# Nanobody mutants against a Fusarium transcription factor domain

The target was a transcription factor domain-containing protein from Fusarium, possibly a single domain of it.

Target sequence: MAYQPHPESEFPGSWLSHVQGALSIVRSRPTAGFSNPTTQQLATRTVIALTLSCGAAGIPIPEALIGLYNDLDSYVRSTKWTFIGLLISLINLRADMKNGKLDSSDIVQRARDLYEELSHAEGKIPRSWWPQRRDTSEGVVFGRYYDVYPGHYATQVFNAYRIMRLDICSIIQKFDPSSEVAETITEVAQAICAAVPQFILPRARSQNTLPFSPLQILECSGVLTPLMVGNCAITA

The site was a mostly helical surface bearing charged, polar and hydrophobic side chains.

Starting nanobody: EVQLVESGGGLVQTGDSLRLSCAASGSNIGLLTVAWFRQAPGKQRELVARVLVFGGTTYADFAKVRFTISRDTAKQTVYLQMSSLRPEDTAVYYCAVYGAGGRYWGQGTQVTVSS

Predicted starting complex, target first:
Amino acid sequence: MAYQPHPESEFPGSWLSHVQGALSIVRSRPTAGFSNPTTQQLATRTVIALTLSCGAAGIPIPEALIGLYNDLDSYVRSTKWTFIGLLISLINLRADMKNGKLDSSDIVQRARDLYEELSHAEGKIPRSWWPQRRDTSEGVVFGRYYDVYPGHYATQVFNAYRIMRLDICSIIQKFDPSSEVAETITEVAQAICAAVPQFILPRARSQNTLPFSPLQILECSGVLTPLMVGNCAITA
Amino acid sequence: EVQLVESGGGLVQTGDSLRLSCAASGSNIGLLTVAWFRQAPGKQRELVARVLVFGGTTYADFAKVRFTISRDTAKQTVYLQMSSLRPEDTAVYYCAVYGAGGRYWGQGTQVTVSS
């Protein structure tokens, strides 16, 4: 599932109370049980699902969810897990911004810290997932190149990081207009665009067809949100 | 709500080492940036070191070689290991957390380095 910034809105309080109650019950169990792979997997999926739900609903991350994330941290190590932790931090930054209790310098500093963390985590993505650049003279490609990833999941992970980076840059730009993030925004948007021809061009992958196969339709639908976010970031 | 308690300060001699601790309670600090600041008499509070949520560290120039910040999330504790201490390191050292509702400070712990 691709990350998408949530519009600023408030969710009904009863839903939040049920989430907090459920998390309290999960956290009452001994953390040693997380060495069990089945328990670990279920708890991990719960953290991911509730984080995404809170982000989509525009509500702050409950303390119990943060606690569960930290309880699992020594047992779970993955690119996706790190991304969820960064997303928790970003959602909480946006919640603190909404409450009006932070001055601009604190907002910018937290956003810059998060930007640095995101760059660090992106750098740790396994080398086998990184794209290979193809030069092309074909006129349908934005620029003179496109990027080919090992698979759909690798493309989604990189684009999720890119969407988050654009969101962070928008915060920095809003509260420190003298900042030099415009070049970064352009580079990130270009990388999102460069990931699209791999799913479309017949020469990019042997399974690409015209008309599009059902798999190509699904793959292309997965890049629509990144493309929209990239376009909005450039034209702003 | 976060509560921070620093410890480990004291009087030491030039060249000594000292380890400061900051115990956090209230909210979970595992997804918050934590930092050490210091304030010498008559000076403004200055950053010493910062540890980011997922392992990045930032140090002031005077601290890069001699000081090490670390975090133990299980103990909800942040440490500042100081070595090769100098008289100019004399200050009150403060733990800080960036989190819900702003920045929170501890009470501070005095470090005094004699010649």

Numbering is sequential along each chain, not by an antibody scheme. All structures and binding outcomes were computed, and none was checked by experiment. The starting nanobody, which had no reliable placement on the target, was the initial running best.

## G99Q/G102P

Neither CDR3 glycine had assignable contacts. With G99Q/G102P included, the binder was predicted to underperform the running best. Its placement stayed uncertain, so contacts could not explain the loss.

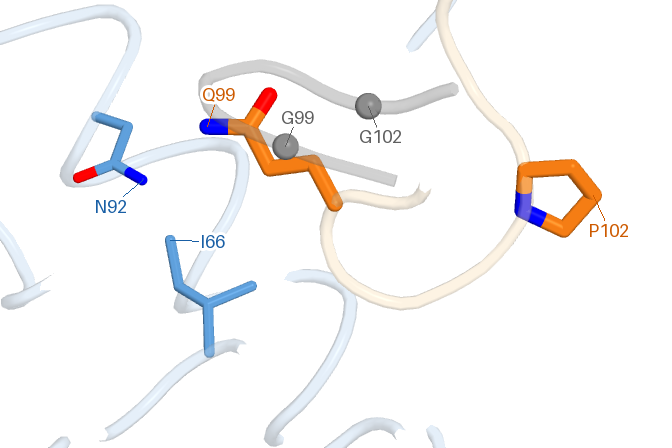
G99Q/G102P with the old binder laid onto the new pose, showing old residues in gray, new ones in orange, and target I66 and N92 in blue. In every panel, a dashed line is a polar contact in that particular model; the description keeps to bonds found in a majority of the models.

## L52I

L52, in CDR2, had no established partner. As for L52I, the prediction was looser binding. The model again gave no dependable interface to interpret, and leucine stayed.

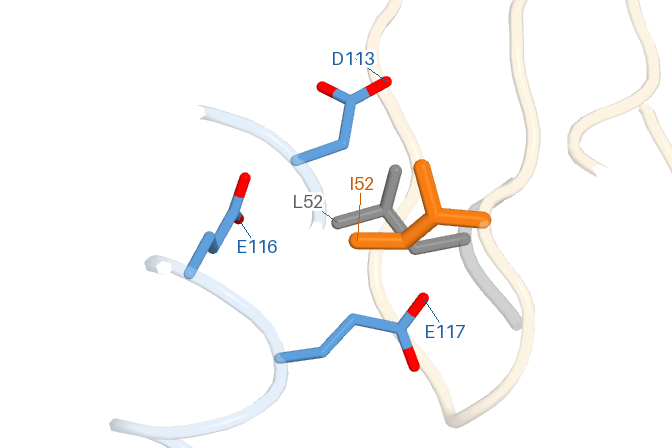
L52I with target D113, E116 and E117.

## N28D/L31Y

These changes added an acid and an aromatic ring to CDR1, where the old contacts were unknown. Their computed effect was to lower affinity. The binding geometry remained unresolved, and neither change could be blamed alone.

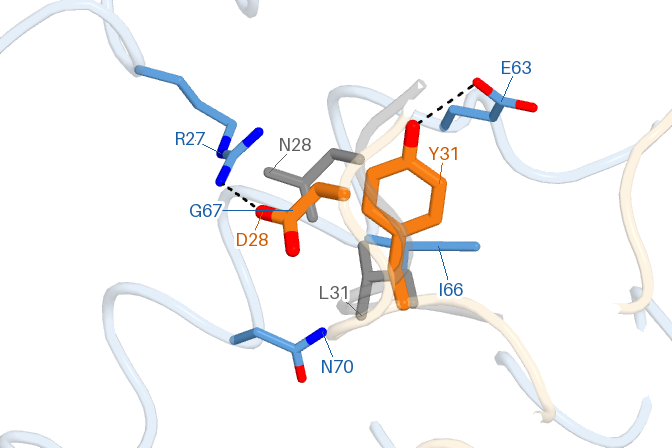
N28D/L31Y, old binder overlaid on the new pose, with target R27, E63, I66, G67 and N70.

## Y98G

This change removed a CDR3 ring whose partners were undetermined. As long as it carried Y98G, the binder was expected to trail the running best, still the starting design. No trustworthy pose emerged to show why.

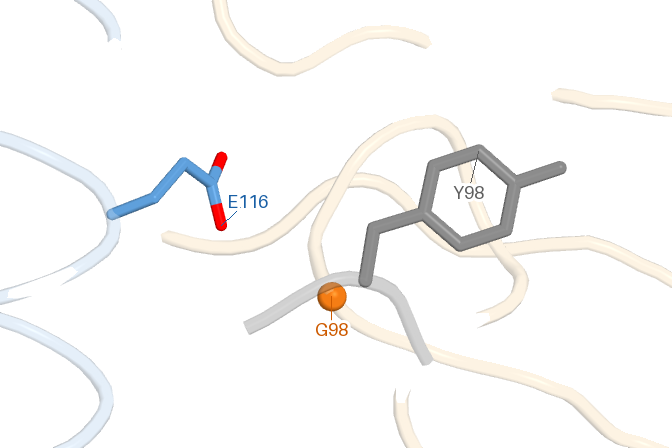
Y98G, old binder overlaid on the new pose, with target E116.

## T58K

T58, a short polar residue in CDR2, had no defined contacts. With lysine there, the binder was predicted to bind far more tightly, and T58K was carried forward.

The nanobody now took a definite position, with K58 forming a salt bridge to target E116. The long, positive side chain probably supplied an anchor on this acidic stretch of helix that threonine could not.

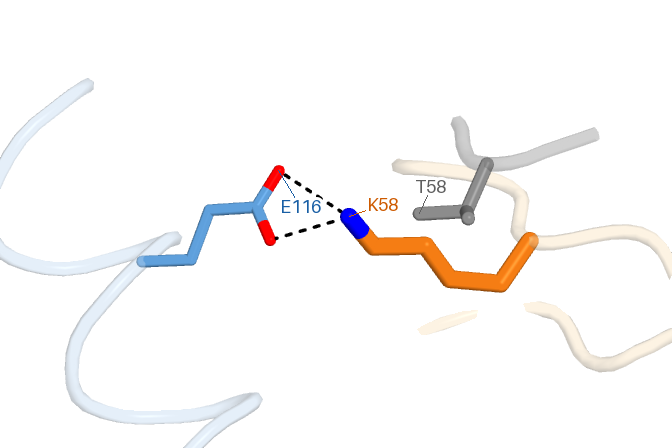
T58K with target E116.

## G30N

G30, in CDR1, only grazed target N70. G30N lowered the modelled affinity and was dropped. N30 packed against target N70, but framework T73 lost its own contact with that residue, while binder Y98 gained one with target D106. The asparagine may have displaced a useful contact rather than added one.

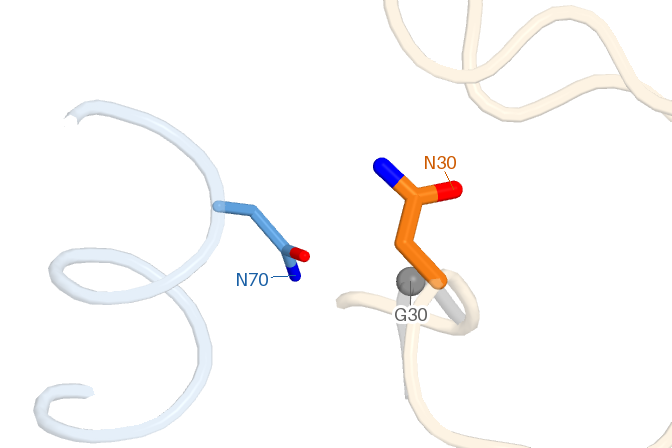
G30N with target N70.

## G101Y

Binder G101, in CDR3, hydrogen-bonded through its backbone to target D96 and K101. With G101Y included, the binder was predicted to fall short of the running best. The tyrosine merely brushed target N99 and K101, and the backbone bonds were gone. Its bulk likely kept the loop from approaching closely, and glycine stayed.

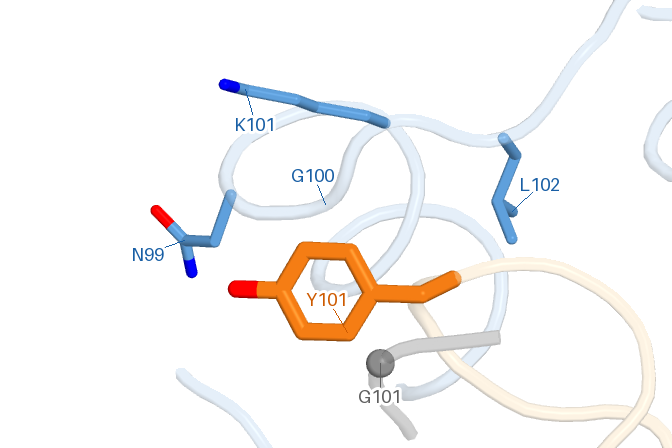
G101Y, old binder overlaid on the new pose, with target N99, G100, K101 and L102.

## F54L

F54, in CDR2, lay against target Y69, T82, G85, L86 and E117, with a backbone hydrogen bond to E117. For F54L, the prediction was much tighter binding, and this mutant became the running best.

L54 kept the backbone bond but packed only against target L86 and E117. Reduced contact does not itself explain the gain. Possibly the smaller, more flexible leucine fitted where the rigid ring was crowded.

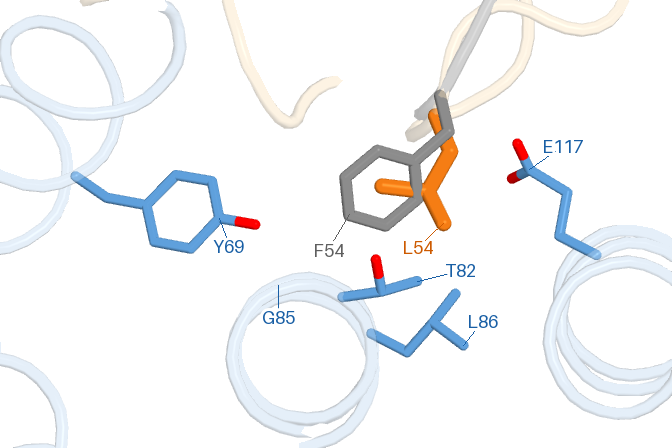
F54L with target Y69, T82, G85, L86 and E117.

## A100N

A100, in CDR3, made glancing contact with target E63 and D96. A100N left computed affinity about unchanged and was not kept. N100 hydrogen-bonded to target E63, perhaps only repaying the cost of stripping water from both polar groups.

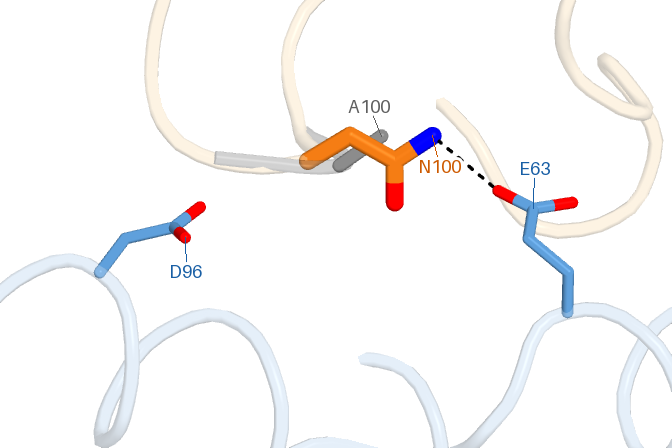
A100N with target E63 and D96.

## T33S/G56S

T33, in CDR1, had no persistent partner, and G56, in CDR2, scarcely reached target E117. With T33S/G56S in place, the binder was expected to outbind the running best, and both changes were carried forward.

S33 hydrogen-bonded to target D113, while S56 hydrogen-bonded to target E117 and rested against H120. Binder L52 and K58 gained packing on target E116, and binder V53 on target E117. Small hydroxyl donors plausibly suited these carboxylates and let CDR2 settle closer, though neither serine could be credited alone.

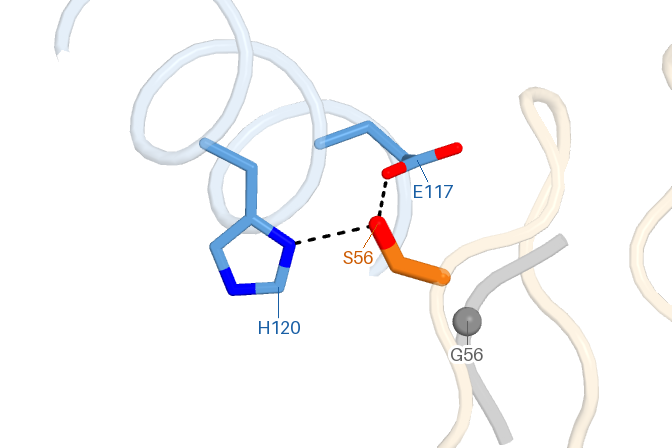
G56S with target E117 and H120.

## R50H/L52N

In CDR2, R50 formed a salt bridge with target D113 and leaned on Q109, while L52 lay across target D113, E116 and E117. For R50H/L52N, predicted binding was far looser, and the pair was discarded.

The binder could no longer be placed reliably. Histidine, shorter and mostly neutral, probably could not sustain the salt bridge, and asparagine lacks leucine's nonpolar surface. Either change might have dominated.

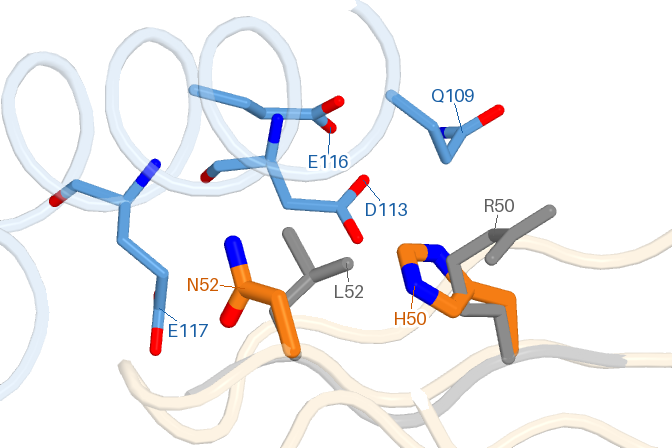
R50H/L52N laid onto the earlier design's pose, with target Q109, D113, E116 and E117.

## S56G/G101A

Binder S56 hydrogen-bonded to target E117 and touched H120, and the backbone of binder G101 bonded to target D96. Together, S56G/G101A reduced predicted affinity, so the running best stood.

G56 held target E117 only through its backbone, and A101 packed against target K101 without the D96 bond. Binder V53 and R103 lost packing on target E117 and D106, respectively, although binder G99 gained a backbone bond to target R110. Losses in either loop could have been responsible.

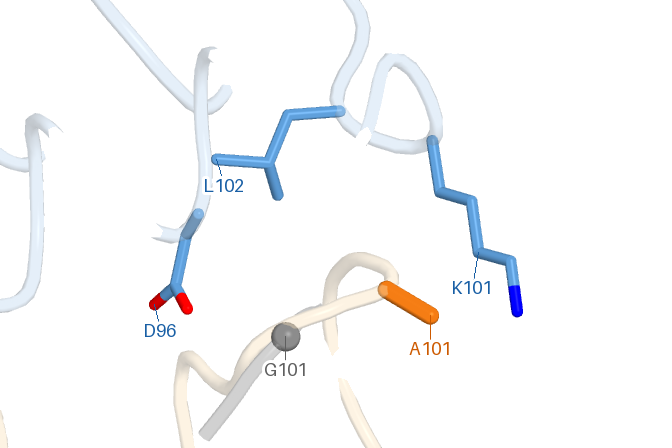
G101A with target D96, K101 and L102.

## S33R/G101N

Binder S33 hydrogen-bonded to target D113, and binder G101 held target D96 through its backbone. As long as it carried S33R/G101N, the binder was predicted to fall far behind the running best.

No dependable pose remained, and the mutant was set aside. Despite its complementary charge, arginine may have been too large for the space beside target D113, or asparagine may have disturbed CDR3.

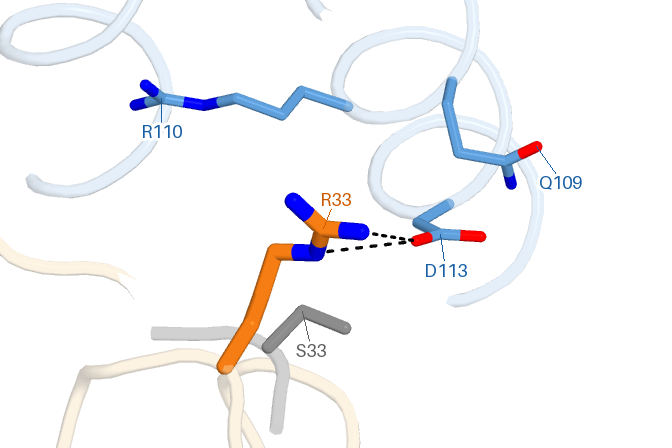
S33R with target Q109, R110 and D113.

## L54F

Binder L54 sat against target G85, L86 and E117, its backbone bonded to E117. Restoring phenylalanine sharply lowered computed affinity, and leucine stayed.

F54 kept those contacts and reached target T82, but binder V53 lost its packing on target E117, and binder G55 its backbone bond there. Binder L31 traded target G85 for I66, and binder G99 gained a backbone bond to target R110. The ring probably pushed its CDR2 neighbors out of position, consistent with the F54L result.

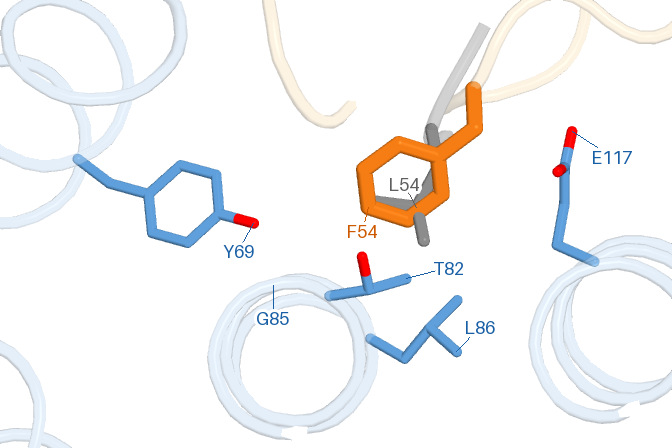
L54F with target Y69, T82, G85, L86 and E117.

## The resulting design and the target's preferences

The overall best was T33S/F54L/G56S/T58K, predicted to bind far better than the start, with a confidently modelled interface.

Final sequence: EVQLVESGGGLVQTGDSLRLSCAASGSNIGLLSVAWFRQAPGKQRELVARVLVLGSTKYADFAKVRFTISRDTAKQTVYLQMSSLRPEDTAVYYCAVYGAGGRYWGQGTQVTVSS

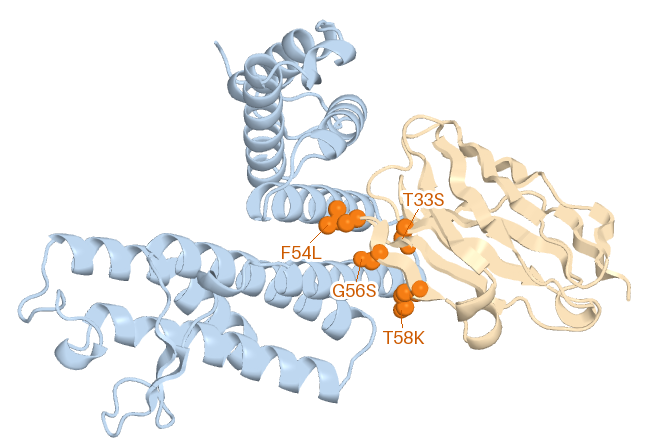
The final complex, with the target pale blue, the binder pale orange and the side chains changed from the start as orange spheres.

The predictions favor a binder whose CDR2 complements the acidic helix face formed by target D113, E116 and E117. That means long cations at binder positions 50 and 58, serines at 33 and 56 (introduced together), and aliphatic packing from L52, V53 and L54. Lysine at 58 and leucine at 54 have the clearest individual support.

Around this core, the model has binder S27 and N28 bonding to target E63, binder L31 against target Y69, G85 and I88, binder Y98 against target Q109 and R110, and binder R103 paired with target D106. Glycine is favored at binder position 101, where its backbone reaches target D96.

The predictions argue against phenylalanine at binder position 54, asparagine at 30, bulk at 101, and the R50H/L52N and S33R/G101N pairs. They favor matched charges and compact side chains that leave neighboring contacts intact.